The target is the phosphohistidine phosphatase SixA from an unclassified Colwellia. The site in question is a helical surface with neighbouring loops and strands, approached by a 118-residue nanobody. All structures and binding effects here are model predictions, and none is an experimental finding.

Target sequence: MRIFVMRHGQAQAMAPSDKGRELTAVGQGEAEIMAKKLVHQKEHFDAIFVSPYVRAQQTAKIVKNILATTTTLTTLEFITPEDSAQQMHNYIDVTFIDNAQANVLIVSHMPLVCYLVEEFTCGQHAPLFETASIAVIDYDISTAKGRLVSHTTPNSL

Starting nanobody: QVQLQESGGGLVQAGGSLRLSCAASGSTSDIYLMGWYRQAPGKEREFVAAILRNGLSNYADSVKGRFTISRDNAKNTVYLQMNSLKPEDTAVYYCAVRRLGPSAYQYWGQGTQVTVSS

Backbone model:
Amino acid sequence: MRIFVMRHGQAQAMAPSDKGRELTAVGQGEAEIMAKKLVHQKEHFDAIFVSPYVRAQQTAKIVKNILATTTTLTTLEFITPEDSAQQMHNYIDVTFIDNAQANVLIVSHMPLVCYLVEEFTCGQHAPLFETASIAVIDYDISTAKGRLVSHTTPNSL
Amino acid sequence: QVQLQESGGGLVQAGGSLRLSCAASGSTSDIYLMGWYRQAPGKEREFVAAILRNGLSNYADSVKGRFTISRDNAKNTVYLQMNSLKPEDTAVYYCAVRRLGPSAYQYWGQGTQVTVSS
């Protein structure tokens, strides 16, 4: 299966709450650029998992709309900035154990996105994410081993 | 490092029920995923059901609504309640577990025979 790990776009520095911080105009543009790259690559998702935080929700909605997909956004309460990468790994394993060809998108935050890549690659990679960056992992669910395929930013190819 | 003891297999009439059990021993504190696979004669091993420590589960389409997976985390034991059994459920049933650690490992039991007669 392929696992796409995406950091939310640039968000406002100040808001009444961290959970409620919204994308800036720059952050919306970053998400659009990355979604257009996914369209160009002809990517399709069987599932889209997103943090409950407003900036992640907004990022995922931009991606879904530009992909023109009917795939439902599934909110997971355990992919917030301080949550465990192991908990997400366990969730992926049980959910897709009988669908080893699934493609999935995970929209989350630093530092968790860094630890997700580390978790799915058996400690081989722990990249820092720019806003709206996407890491792609070729993950073998039968062996629980993954390989980092790419890590792209809004300003790169 | 993990030993699996399966029980509860046997011969049953079509429409009947069986309950499989699998107890894990050894290095069990990191077991996060427990499940069942089956292999019919001349066929590849196929997924049946799996369950996380928190109770989240998944089933193969062929068993949904008939089979129920559960676990006792204190005993490191997984159960498979098999209802409305059909002749096509006849197989060797294997317990499997995965544990956390330096890498995820899958451990297998020896299997238990389930035979469903018409």

Numbering runs sequentially along each chain, without an antibody numbering scheme. At the outset, the binder's Leu33, Leu52 and Leu56 gather around target Val94, while its Asn58 hydrogen-bonds to the backbone of target Val94 and Thr95. Target Asp93 takes a hydrogen bond from binder Tyr32 and a salt bridge from binder Arg98. Every swap is in the binder, and each candidate is built from and compared with the incumbent, the best design so far.

What does p.Leu33Gly + p.Leu56Ile do? It is expected to give a much weaker binder, and the starting design stays. In that design, Leu33 in CDR1 rests on target Val94, and Leu56 in CDR2 on target Tyr91 and Val94. The candidate has no reliable pose. Removing one side chain and reshaping the other may undo this hydrophobic cluster.

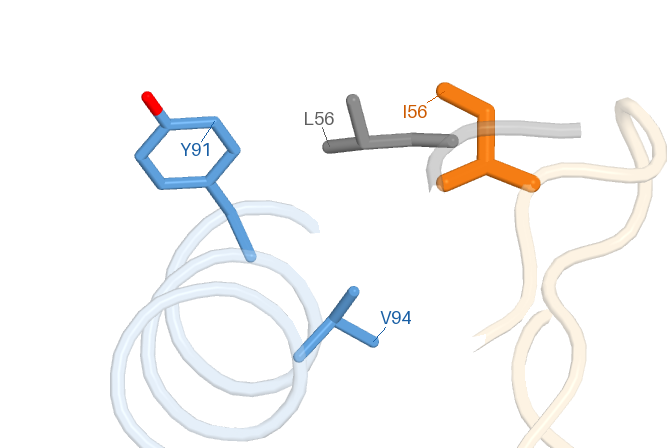
The p.Leu56Ile swap beside target Tyr91 and Val94, with the old side chain gray, the new one orange and target residues blue. Only one of the repeated predictions is pictured each time, with dashes for its possible hydrogen bonds; a bond that most other predictions lack is treated as absent in the text.

How does p.Ser57Thr + p.Leu100His fare? The calculation strongly favors it, and it becomes the incumbent. In CDR3, leucine lay against target Gln86; histidine keeps that contact, adds target His89 and hydrogen-bonds to target Asn90. Binder Tyr32 also settles against target Asp93, while CDR2 position 57 only grazes Val94 either way. A polar ring plausibly suits these polar neighbours, though neither swap is tested alone.

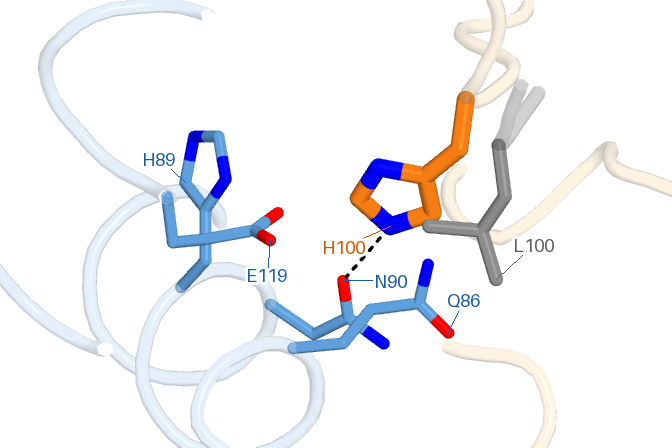
The p.Leu100His swap with target Gln86, His89, Asn90 and Glu119.

What about p.Arg99Ser + p.Gly101Thr? The pair is predicted to be beneficial and is carried forward. Neither CDR3 position touches the target steadily, before or after, so contacts do not explain the gain.

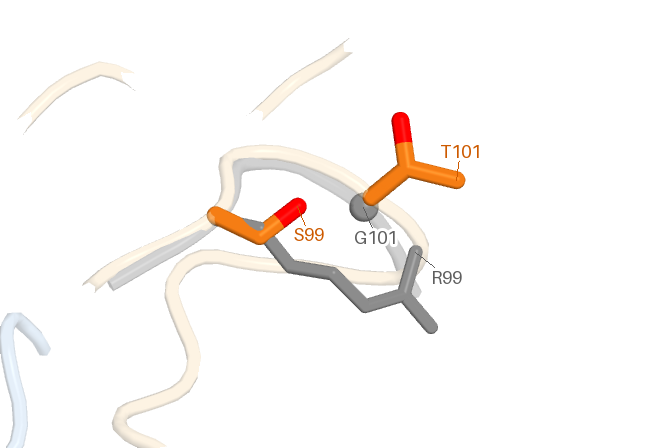
The p.Arg99Ser and p.Gly101Thr swaps, with no target residue near enough to draw.

Where does p.Leu52Phe + p.His100Phe lead? The calculation heavily disfavors it, and cannot place the binder with confidence. Leu52 in CDR2 sits against target Asn90 and Val94, where a larger ring may not fit. Phenylalanine also cannot make the hydrogen bond that His100 offers target Asn90.

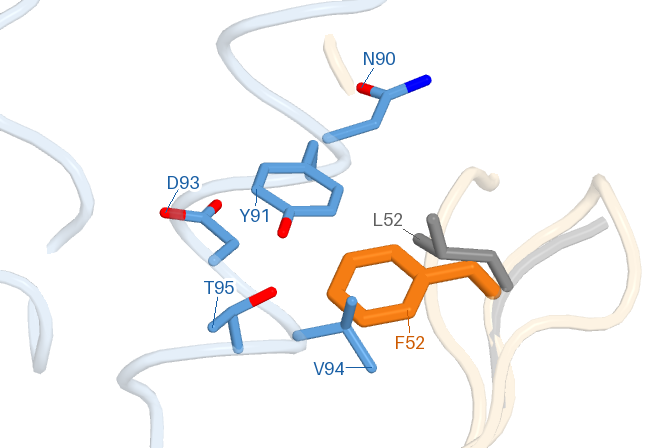
The p.Leu52Phe swap, overlaid on the earlier pose, near target Asn90 and Val94.

And p.Tyr32Phe + p.Leu33Ile, side by side in CDR1? These swaps are predicted to be highly deleterious, and no dependable pose emerges. The first removes the hydroxyl that bonds to target Asp93; the second moves a branch point beside target Val94. Chemically conservative swaps can still disturb a close fit.

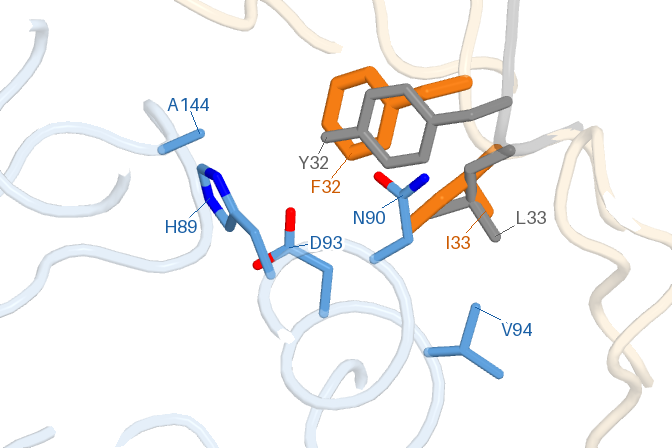
The p.Tyr32Phe and p.Leu33Ile swaps near target Asn90, Asp93 and Val94.

What comes of p.Asn58Ser + p.His100Arg? The candidate is expected to be a weaker binder. The shorter serine in CDR2 keeps the backbone bond to target Val94 but loses the one to Thr95. Arginine retains target Gln86 and Asn90, gives up His89 and forms a salt bridge with Glu119. That new charge pair apparently does not cover the losses.

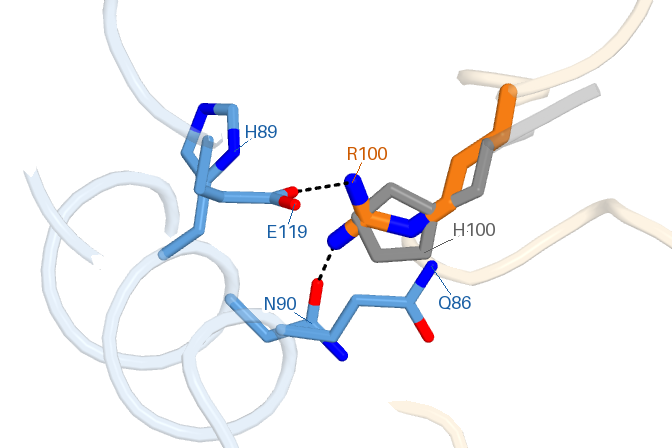
The p.His100Arg swap with target Gln86, His89, Asn90 and Glu119.

How is p.Leu52Ile + p.Arg98Gln judged? It is strongly disfavored by the calculation, with the binding position left uncertain. Arg98 in CDR3 pairs with target Asp93 and bonds to the backbone of target Ile141. Neutral glutamine cannot supply that salt bridge, and isoleucine changes the shape presented to target Asn90 and Val94.

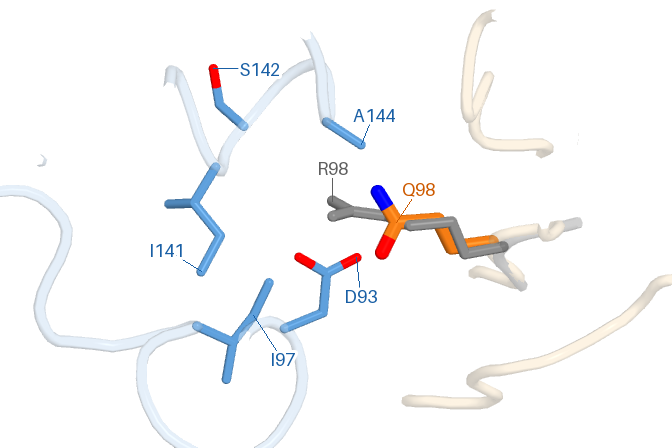
The p.Arg98Gln swap, overlaid on the earlier pose, near target Asp93 and Ile141.

What happens with p.Leu33Phe + p.Leu56Phe? A much weaker binder is expected. Phe33 keeps target Val94 and reaches Ile97, but Phe56 holds only Tyr91 and lets go of Val94. Binder Asn58 also loses its bond to the target's Thr95 backbone. The bulkier rings may push the cluster out of register.

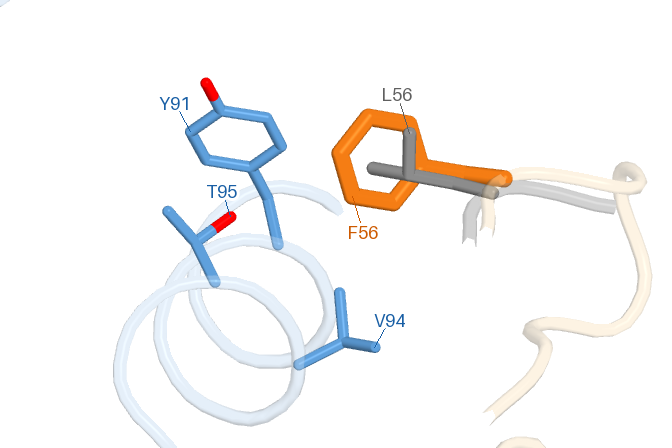
The p.Leu56Phe swap with target Tyr91, Val94 and Thr95.

What is the verdict on p.Tyr32Ser + p.His100Arg? It is predicted to be deleterious. Tyrosine lay against target Asn90 and Asp93 and bonded to the latter, whereas serine merely brushes Asn90. Arginine again keeps target Gln86 and pairs with Glu119, but lacks histidine's contacts with His89 and Asn90. A pose survives without the tyrosine, so its missing hydroxyl may not fully explain the earlier result with Phe32.

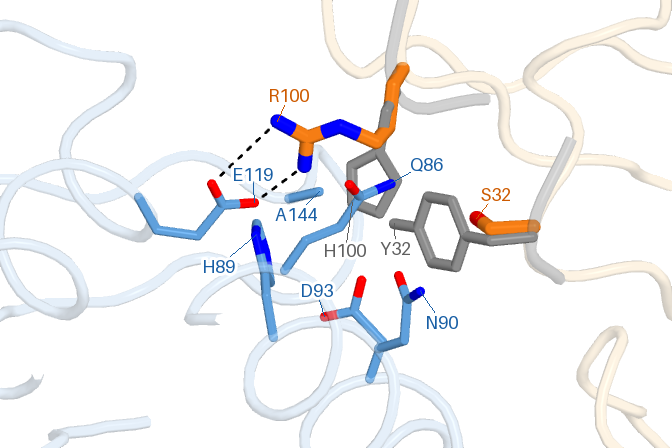
The p.His100Arg and p.Tyr32Ser swaps near target Gln86, Asn90, Asp93 and Glu119.

How about p.Leu33Phe + p.Asn58Val? The calculation disfavors this pair by a wide margin and finds no convincing arrangement. Valine has no side-chain group to take over Asn58's bonds to the target backbone at Val94 and Thr95, and Phe33 again adds bulk beside target Val94.

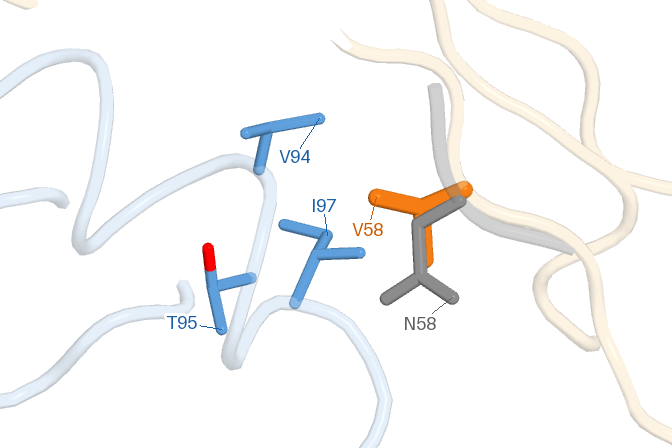
The p.Asn58Val swap, overlaid on the earlier pose, with target Val94, Thr95 and Ile97.

What follows from p.Leu56Gly + p.His100Leu? The effect is predicted to be severely deleterious, with no trustworthy pose. Glycine removes the side chain covering target Tyr91 and Val94, and leucine cannot bond to target Asn90. Since the starting design docks with Leu100, the glycine is the likelier cause of the lost pose.

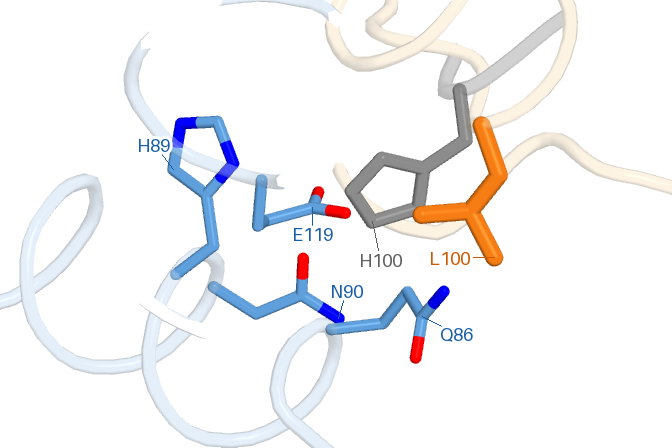
The p.His100Leu swap with target Gln86, His89, Asn90 and Glu119.

How does the calculation treat p.Leu52Arg + p.Arg98Gly? It strongly disfavors the candidate, whose placement is unresolved. A long, charged side chain replaces the leucine against target Asn90 and Val94, probably a poor match for the valine. Meanwhile, the arginine serving target Asp93 and Ile141 disappears.

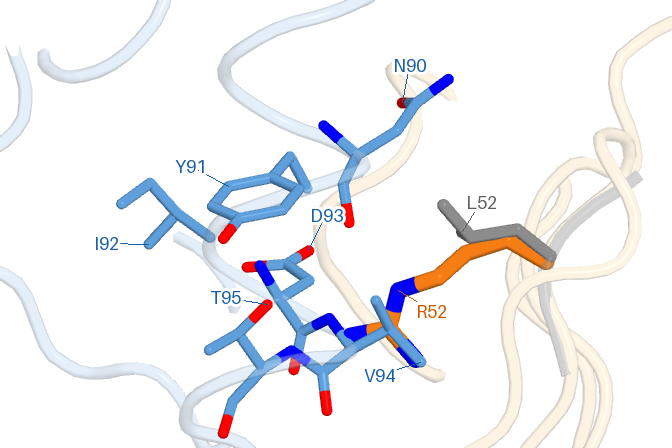
The p.Leu52Arg swap, overlaid on the earlier pose, near target Asn90, Asp93 and Val94.

What do we get from p.Asp30Ser + p.Ser103Trp? This candidate is expected to be a stronger binder and takes over as incumbent. In CDR3, serine bonded to target Lys145; tryptophan instead lies against target Glu118, Cys122 and Gly123 and bonds to the Cys122 backbone. Binder His100 also gains a hydrogen bond to target Glu119. Position 30 in CDR1 makes no lasting contact either way, so the indole's broader footprint is a plausible, though not isolated, explanation.

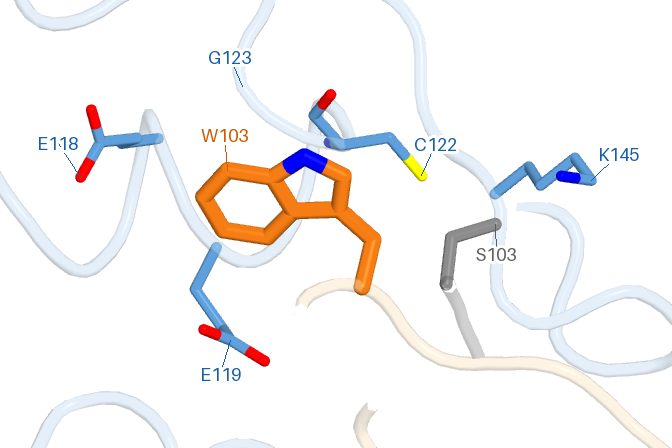
The p.Ser103Trp swap with target Glu118, Glu119, Cys122, Gly123 and Lys145.

And p.Asn58Asp + p.Ala104Gly? They are predicted to be very deleterious, leaving the pose in doubt. Asn58, which now also touches target Ile97, can donate hydrogen bonds to backbone carbonyls, whereas charged aspartate cannot. Ala104 in CDR3 only skims target His89 and Ala144, but glycine could loosen the loop.

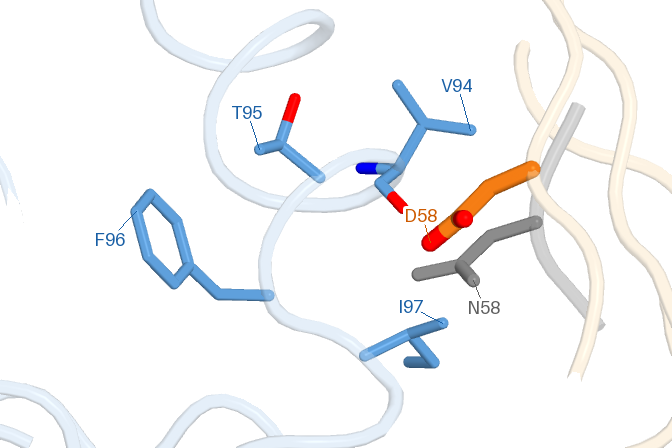
The p.Asn58Asp swap with target Val94, Thr95, Phe96 and Ile97.

Where does p.Leu52Val + p.Arg98Leu stand? It is expected to be a far weaker binder, and no firm pose is found. Valine has less reach toward target Asn90 and Val94. Leucine can replace neither Arg98's salt bridge with target Asp93 nor its backbone bonds, which now involve target Ile141 and Ser142.

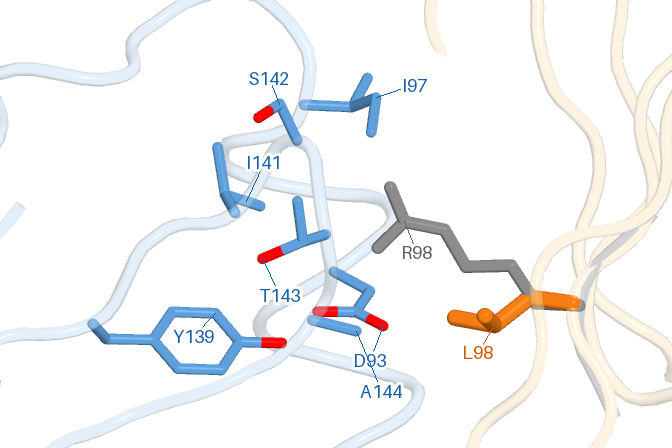
The p.Arg98Leu swap, overlaid on the earlier pose, near target Asp93, Ile141 and Ser142.

What is the effect of p.Leu52Thr + p.Ala104Lys? The calculation sharply disfavors it. Threonine keeps target Val94 but loses Asn90. Lysine goes well beyond alanine's light touch, pressing on target His89 and Ala144, bonding to His89 and pairing with Glu119. Yet binder His100 loses Glu119, and binder Trp103 loses Glu118 and its bond to Cys122. The lysine may gain its contacts at its neighbours' expense.

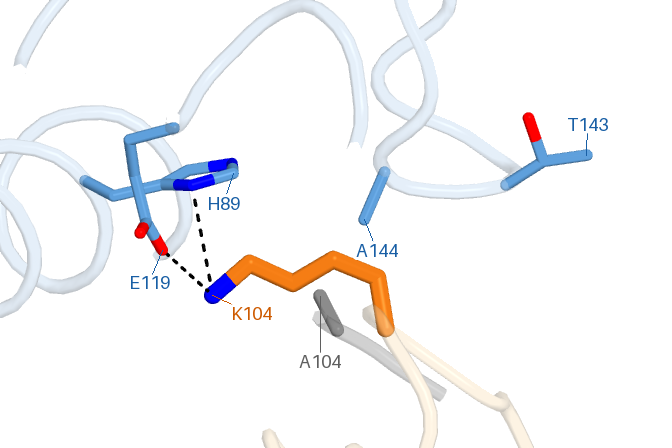
The p.Ala104Lys swap with target His89, Glu119, Thr143 and Ala144.

How does p.Leu56Ile + p.Arg98His turn out? A much weaker binder is expected. Isoleucine keeps target Val94 but loses Tyr91. Histidine hydrogen-bonds to target Asp93, without arginine's salt bridge or its reach to the Ile141 and Ser142 backbone. A new bond from binder Gln106 to the target's Ser142 backbone does not appear to compensate.

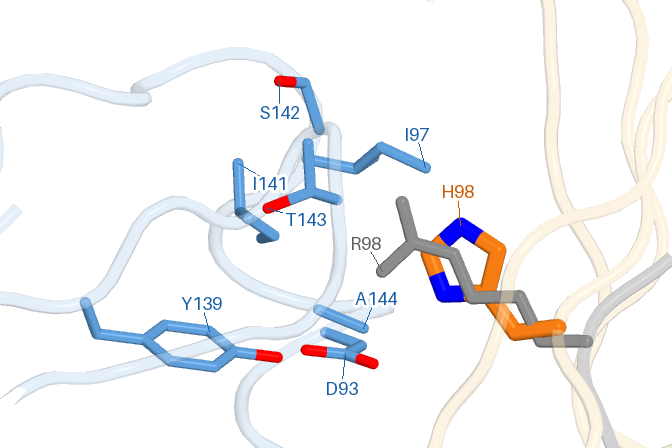
The p.Arg98His swap near target Asp93, Ile141 and Ser142.

The best design overall carries p.Asp30Ser + p.Ser57Thr + p.Arg99Ser + p.Leu100His + p.Gly101Thr + p.Ser103Trp. It is expected to be a much stronger binder than the start, and its interface is predicted with confidence.

Final nanobody: QVQLQESGGGLVQAGGSLRLSCAASGSTSSIYLMGWYRQAPGKEREFVAAILRNGLTNYADSVKGRFTISRDNAKNTVYLQMNSLKPEDTAVYYCAVRSHTPWAYQYWGQGTQVTVSS

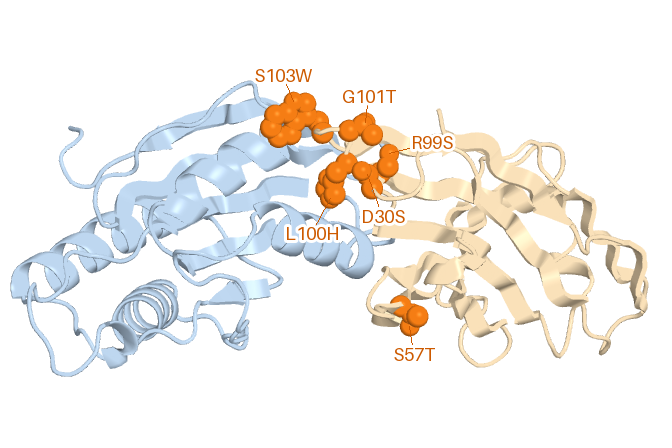
The final complex, with the target pale blue, the binder pale orange and side chains that differ from the start as orange spheres.

So what does this target want? The predictions favor leucines at binder positions 33, 52 and 56 around target Val94, with Asn58 bonding to the adjacent backbone and framework Phe47 against target Ile97 and Asp98. For target Asp93, they favor a hydrogen-bonding aromatic, Tyr32, and a long cation, Arg98, that also reaches the target's Ile141 and Ser142 backbone. In CDR3, they favor a polar ring, His100, among target Gln86, Asn90 and Glu119, and a large indole, Trp103, over target Glu118, Cys122 and Gly123.

Because every swap comes paired, preferences at single positions remain inferences. Still, the predictions argue against resizing or rebranching the leucines, removing the charge at 98, replacing the amide at 58, or adding a salt bridge at the cost of existing contacts.